The target is a pentapeptide repeat-containing protein from Oscillatoriales.

Target sequence: MADTTHLAILKQGVSVWNHWRKQNPEIQPDFKSADLRSAMLRLSSLKGLNLSQADLRQADLKGADLWEANLKGADLTDADLRGANLWGADLSQTQTFGANFQGTILTGACLLDWRIDSQTNFNHVLCRFIYCQANQQERFPLDPEVSFAPGDFVRWVQTI

Starting minibinder sequence: MSEDEFDVSGKRLKEWFGDEIDEEYLKKLVSTIKALRKKGYSDEQIFIIILRLIKEYIEKKEQ

The two are predicted to dock like this:
């Protein structure tokens, strides 16, 4: 269950939230199962946070810092993630129908059971490799010295 | 295939964050991108730096 005190701070606006995060760097808010539908989270500081099973439908996450965030099972239907940093994020089992990932960093993300549709936009994604299992297991491409060539991630996604 | 990879450019920054930053600051960001590329930073590194700069810019404006 999401921490209601921290959720209230987040809902006061991204500038308030980002300032609070800078003032409280040792506090790790928990947003598991949070109701964040249509939330205005542009450029929000969400690094490392638990957003598992959160309802993020139609949220504005443009430029959000989601470095190593836990988004397992979250609903990102129609969310705007353009330019978000999802490096190392756990996106396993996320619902992404209609979501816009244009220009995101997806390197090192876990994409196990990733749910996409024809409306999910991942044009111009920066992705050197991904994981197909939890806990950074089953790297693809398999060779740790090899990265996706330009366009390879998009072609790979189209096969799943 | 030319549109498959992220391009850290002024056009994309304006499209995504133009409501948050003015043209003068956008020009500074473009200059910063060019300088970081000359120093050999990767597109991932550059984008992370640029996002941090945009957040700081917005925070200062709201003070």
């Amino acid at each position: 269950m999401a921490d209601t005190t921290h959720l209230a701070i987040l809902k006061q606006g991204v500038s308030v939230w980002n300032h609070w995060r800078k003032q409280n760097p040792e506090i790790q808010p928990d947003f598991k199962s949070a109701d964040l539908r249509s939330a205005m989270l542009r450029l929000s500081s969400l690094k490392g946070l638990n957003l598992s099973q959160a309802d993020l439908r139609q949220a504005d996450l443009k430029g959000a810092d989601l470095w190593e965030a836990n988004l397992k099972g979250a609903d990102l239907t129609d969310a705007d993630l353009r330019g978000a940093n999802l490096w190392g994020a756990d996106l396993s089992q996320t619902q992404t129908f209609g979501a816009n990932f244009q220009g995101t960093i997806l390197t090192g993300a876990c994409l196990l059971d990733w749910r996409i549709d024809s409306q999910t936009n991942f044009n111009h994604v920066l992705c050197r490799f991904i994981y197909c299992q939890a806990n950074q297991q089953e790297r693809f491409p398999l060779d740790p010295e090899v990265s996706f060539a330009p366009g390879d991630f998009v072609r790979w996604v189209q096969t799943i | 295939m030319s549109e498959d990879e992220f391009d850290v450019s002024g056009k994309r920054l304006k499209e995504w964050f133009g409501d948050e930053i003015d043209e003068e600051y956008l020009k500074k960001l473009v200059s910063t991108i060019k300088a970081l590329r000359k120093k050999g930073y990767s597109d991932e590194q550059i984008f992370i730096i640029i996002l941090r700069l945009i957040k700081e810019y917005i925070e200062k404006k709201e003070q």

Every structure and binding outcome here is computed by a model, not measured.

## Design 1: K55L

What happens when K55, in the binder's third helix, becomes leucine?

Result: By the model, this design is less likely to bind than the starting sequence, which remains the incumbent. K55 lies against target L43 and hydrogen bonds to target S45. Leucine cannot form that bond, which may explain the loss, though the model cannot place the variant reliably enough to show its contacts.

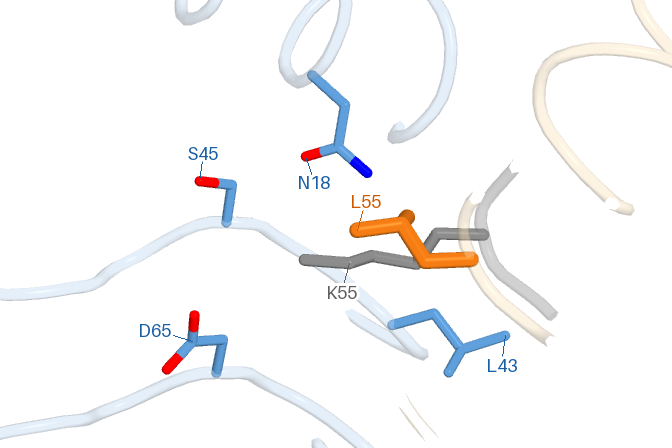
K55L beside target N18, L43, S45 and D65, with the old side chain gray, the new one orange and target residues blue. Each close-up shows one of several predicted models, with close polar atoms joined by dashes; the description keeps to bonds found in a majority of the models.

## Design 2: E44P

How does the binder fare with proline in place of E44, also in the third helix?

Result: The change is predicted to be harmful. E44 rests on target I105 and L126, hydrogen bonds to T107 and forms a salt bridge with R128. The variant's placement is uncertain, but proline can supply neither polar interaction and may also distort the helix.

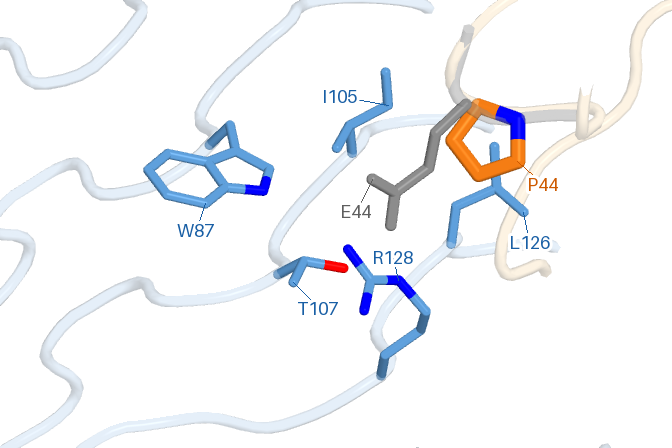
E44P laid onto the earlier design's pose, near target W87, I105, T107, L126 and R128.

## Design 3: I54L

Does it matter if the binder's third helix carries leucine instead of I54?

Result: The swap is predicted to be harmless but no real help, so the incumbent stays. Either isomer touches target L43, suggesting that both suit this hydrophobic spot. Binder L51 loses contact with target G63, and binder K55 with target L43, at no evident cost.

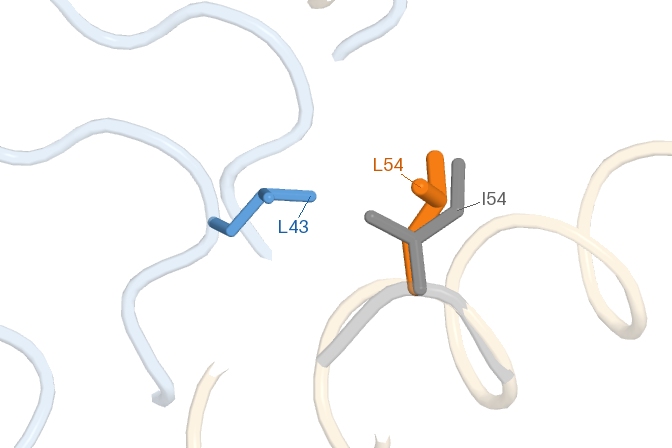
I54L next to target L43.

## Design 4: E5Q

What follows from neutralizing E5, in the loop before the binder's first helix, with glutamine?

Result: The design is about as likely to bind as the incumbent, by the model, and is not kept. Both residues hydrogen bond to target H124 through backbone, which probably makes the charge unimportant. Q5 also reaches target P150, without apparent benefit.

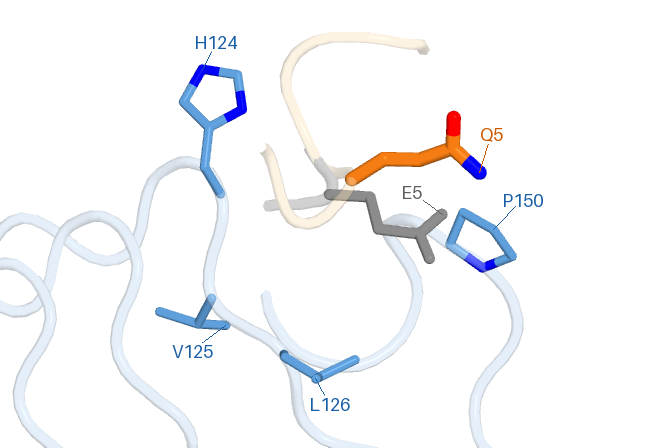
E5Q with target H124, V125, L126 and P150.

## Design 5: E3R

In the same binder loop, what does reversing a charge with E3R do?

Result: The calculation neither favors nor disfavors it, and the incumbent stands. R3 retains the backbone hydrogen bond that E3 makes to target H124. As at position 5, the interaction appears to depend little on the side chain.

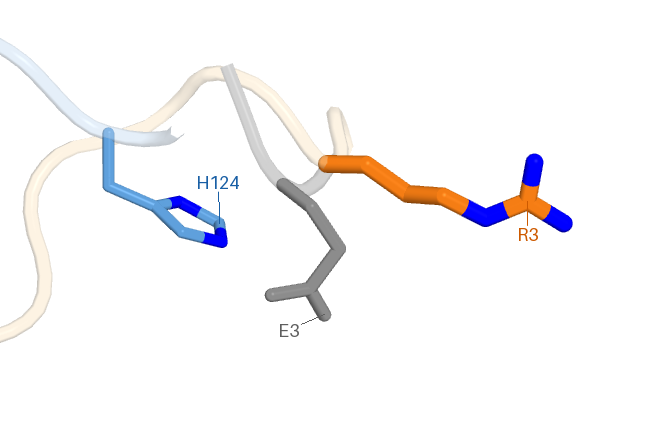
E3R beside target H124.

## Design 6: D7P

What is the effect of putting proline at D7, farther along that binder loop?

Result: D7P is favored by the calculation and joins the incumbent. D7 has no consistent partner on the target, whereas P7 nestles against target G103, H124 and L126. In exchange, binder F6 leaves target G103 and L126, and binder E3 loses its backbone bond to H124. The proline ring seems to take over this patch, and its restricted backbone may steady the loop.

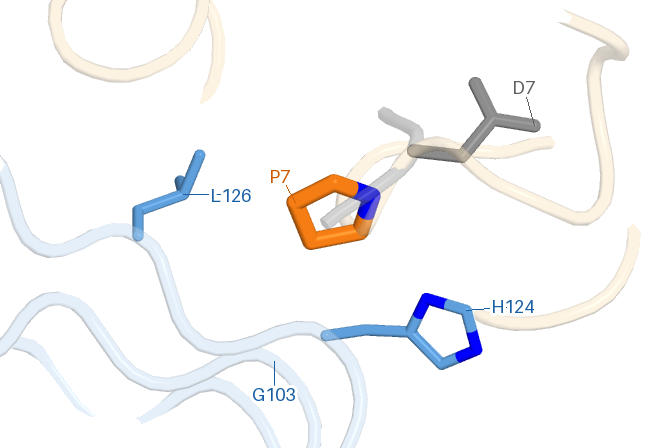
D7P with target G103, H124 and L126.

## Design 7: L51M

With P7 in place, how does methionine compare with L51 in the binder's third helix?

Result: The change is predicted to be helpful and is carried forward. In the incumbent, L51 only grazes target L43, G63 and G83, while M51 settles against G83. A longer, unbranched side chain plausibly reaches more easily into the space that glycine leaves open.

Other contacts shift too and may contribute. Binder R12 meets target Q102, binder F47 meets target A84, and binder D19 gains a salt bridge to target R42. Binder E15 loses its salt bridge to target R82, and binder F17 its contact with target G63.

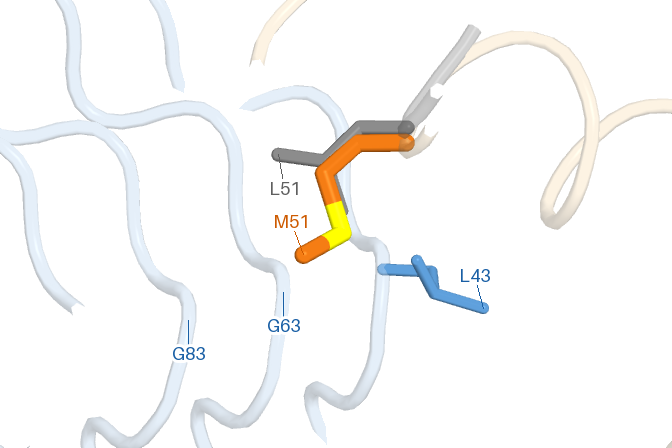
L51M among target L43, G63 and G83.

## Design 8: F17R

What happens when arginine replaces F17 in the binder's first helix?

Result: By the model, the design is far less likely to bind than the incumbent. The F17 ring lies against target R42, L43 and K62. No dependable bound arrangement emerges for R17, but it probably sacrifices the ring's fit while bringing a positive charge close to the target's own arginine and lysine.

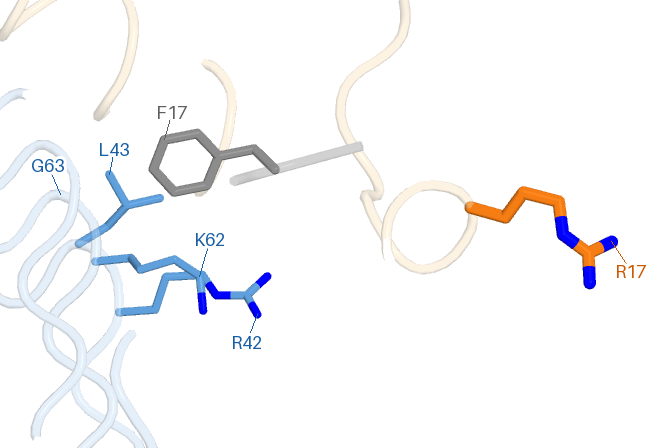
F17R laid onto the earlier design's pose, near target R42, L43, K62 and G63.

## Design 9: W16N

How does the binder respond when the neighboring first-helix residue, W16, becomes asparagine?

Result: The calculation disfavors it. W16 spreads across target K62, R82, G83, Q102 and G103 and hydrogen bonds to Q102. N16 touches only K62, and binder M51 comes away from target G83. Asparagine can form hydrogen bonds, but it appears too small to replace the broad face of the indole ring.

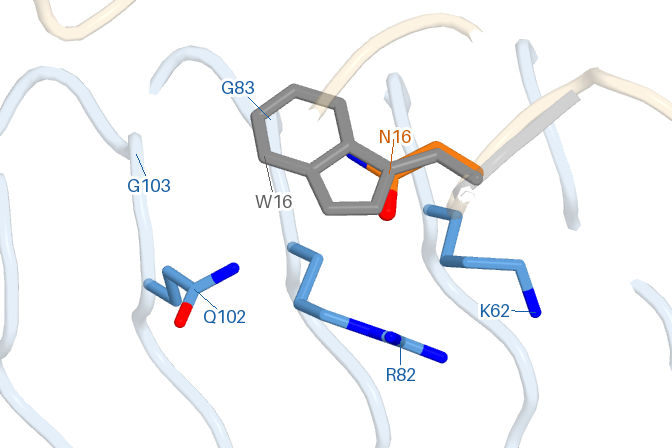
W16N with target K62, R82, G83, Q102 and G103.

## Design 10: E44D

What if the binder's E44 keeps its charge but is shortened to aspartate?

Result: Shortening it is predicted to be harmful. D44 keeps the salt bridge to target R128 and the contact with L126, but loses glutamate's packing against I105 and hydrogen bond to T107. Charge alone therefore seems insufficient, with glutamate's extra methylene providing the reach for the rest.

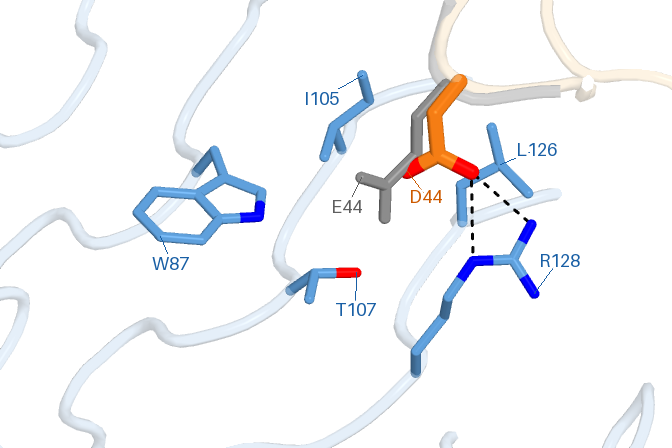
E44D near target W87, I105, T107, L126 and R128.

## Design 11: F17W

How does a larger aromatic residue, tryptophan, perform in place of binder F17?

Result: Binding is less likely, by the model. W17 still touches target L43 and K62 but trades R42 for G63. Binder W16 loses its contact with target K62 and its hydrogen bond to target Q102, and binder R12 also parts from Q102. The bigger ring may unsettle its neighbors where phenylalanine fits alongside them.

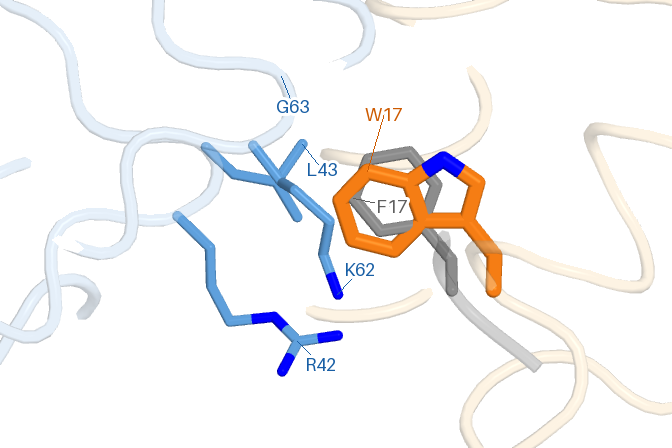
F17W beside target R42, L43, K62 and G63.

## Design 12: W16D

Binder W16 sits near the target's positively charged K62 and R82, so what does aspartate do there?

Result: W16D is strongly disfavored by the calculation. D16 contacts target R82 and forms a salt bridge with it, but gives up the rest of tryptophan's footprint, including the hydrogen bond to Q102. Binder M51 also loses target G83. An ion pair apparently cannot make up for so much lost packing.

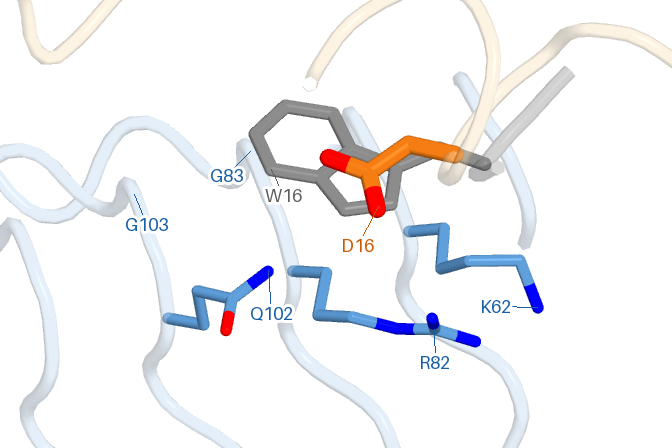
W16D with target K62, R82, G83, Q102 and G103.

## Design 13: E44W

What comes of replacing binder E44 with a bulky tryptophan?

Result: The calculation disfavors this design. W44 keeps target I105 and reaches target W67, but lacks glutamate's interactions with T107, L126 and R128. Binder W16 also loses target K62, and binder D43 loses target L126. Taken with the proline and aspartate variants, this suggests that the site prefers glutamate's combination of length and charge.

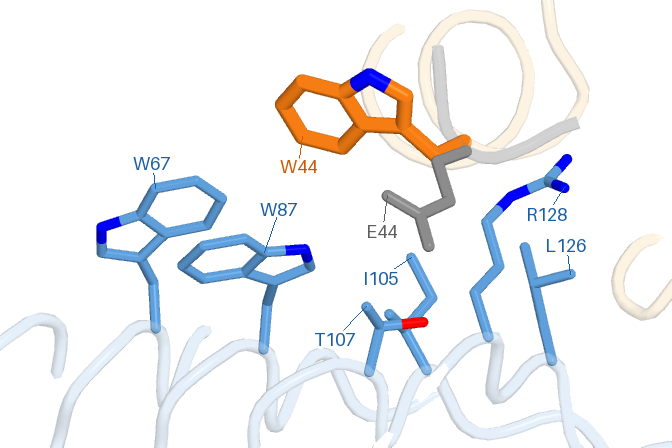
E44W among target W67, W87, I105, T107, L126 and R128.

## Design 14: R12Q

In the binder's first helix, how does glutamine compare with R12?

Result: R12Q is predicted to be harmful. R12 lies along target Q102 and H124 and hydrogen bonds to H124, while Q12 makes no lasting contact, probably because it is too short. Binder W16 loses its hydrogen bond to target Q102 and its contact with G103, and binder M51 leaves target G83. A restored salt bridge from binder E15 to target R82 does not offset these losses.

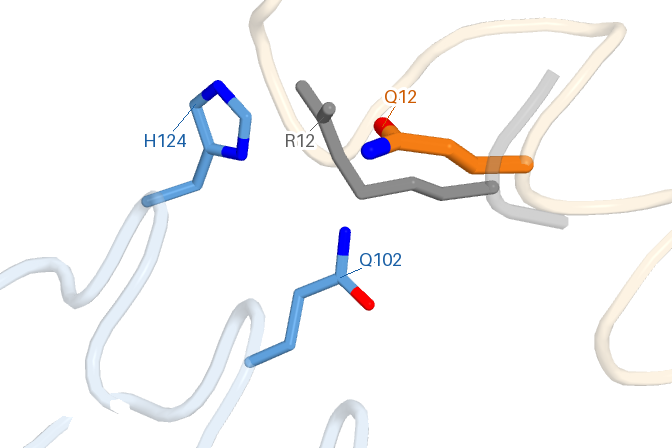
R12Q next to target Q102 and H124.

## Design 15: W16E

What happens when binder W16 becomes glutamate, which reaches farther than aspartate?

Result: The design is far less likely to bind than the incumbent, by the model. Its position on the target is too uncertain to assign contacts, but the indole that spans target K62, R82, G83, Q102 and G103 is gone. Both acids fare worse than neutral asparagine, so partly burying a charge may add to the cost of losing the ring.

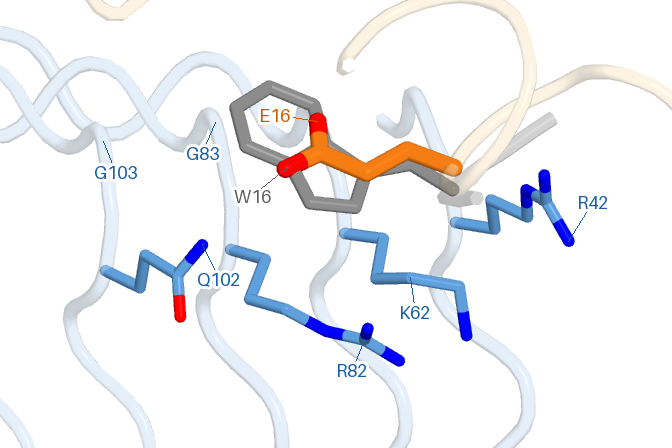
W16E near target R42, K62, R82, G83, Q102 and G103.

## Design 16: F47N

What does exchanging the aromatic F47 for a small, polar asparagine do in the binder's third helix?

Result: F47N is favored by the calculation and is kept. F47 covers target G83, A84, N85, T104 and I105. N47 retains the I105 contact and hydrogen bonds to the backbone of target G83 and G103, so its amide probably satisfies polar groups that a phenyl ring cannot.

The smaller residue may also let the helix sit more snugly. Binder I48 gains target I105 and binder M51 gains target L43 and G63, although binder P7 loses target G103.

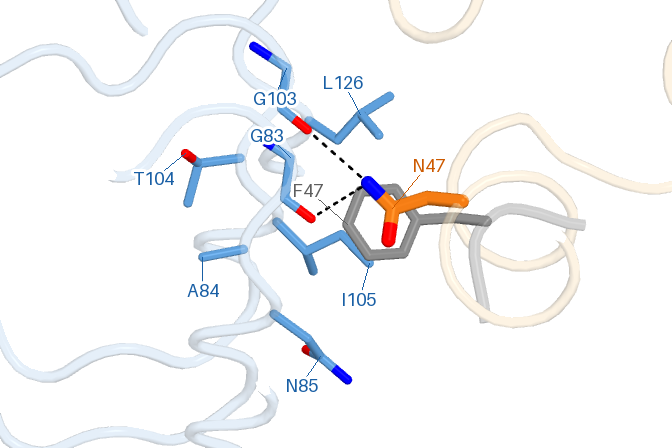
F47N with target G83, A84, N85, G103, T104, I105 and L126.

## What this target wants

The best design in the series combines D7P, L51M and F47N. By the model, it is far more likely to bind than the starting sequence, and its interface is predicted with confidence.

Final sequence: MSEDEFPVSGKRLKEWFGDEIDEEYLKKLVSTIKALRKKGYSDEQINIIIMRLIKEYIEKKEQ

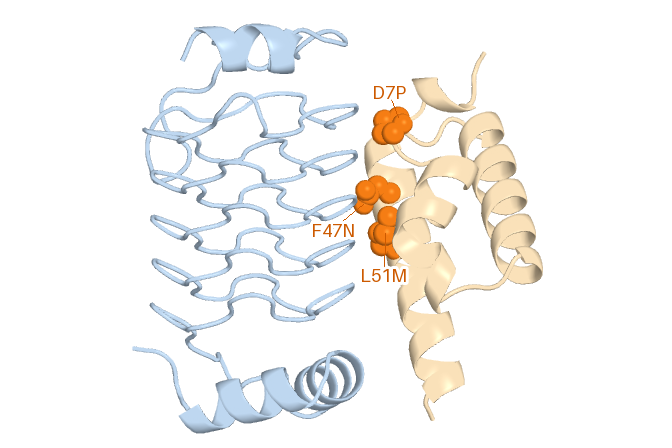
The whole final complex, with the target pale blue, the binder pale orange and the side chains changed by D7P, F47N and L51M as orange spheres.

In the binder's first helix, the predictions favor a broad tryptophan at 16 over target K62, R82, G83, Q102 and G103, a phenylalanine at 17 against target R42, L43 and K62, and a long arginine at 12 reaching target Q102 and H124.

In the third helix, they favor glutamate at 44 for target T107 and R128, asparagine at 47 for the backbone of the target's glycines, flexible methionine at 51 beside target L43 and G63, and lysine at 55 for target S45. In the opening loop, proline at 7 is preferred against target H124 and L126. Binder positions 3, 5 and 54 each tolerate the one alternative tried.

The predictions argue most strongly against an acid at binder position 16 or arginine at 17. They also disfavor shrinking W16 or R12, enlarging F17, putting leucine at 55, and replacing E44 with proline, aspartate or tryptophan. Overall, they favor well-fitted aromatic rings on the first helix, supported by polar side chains whose length matches their partners on the target.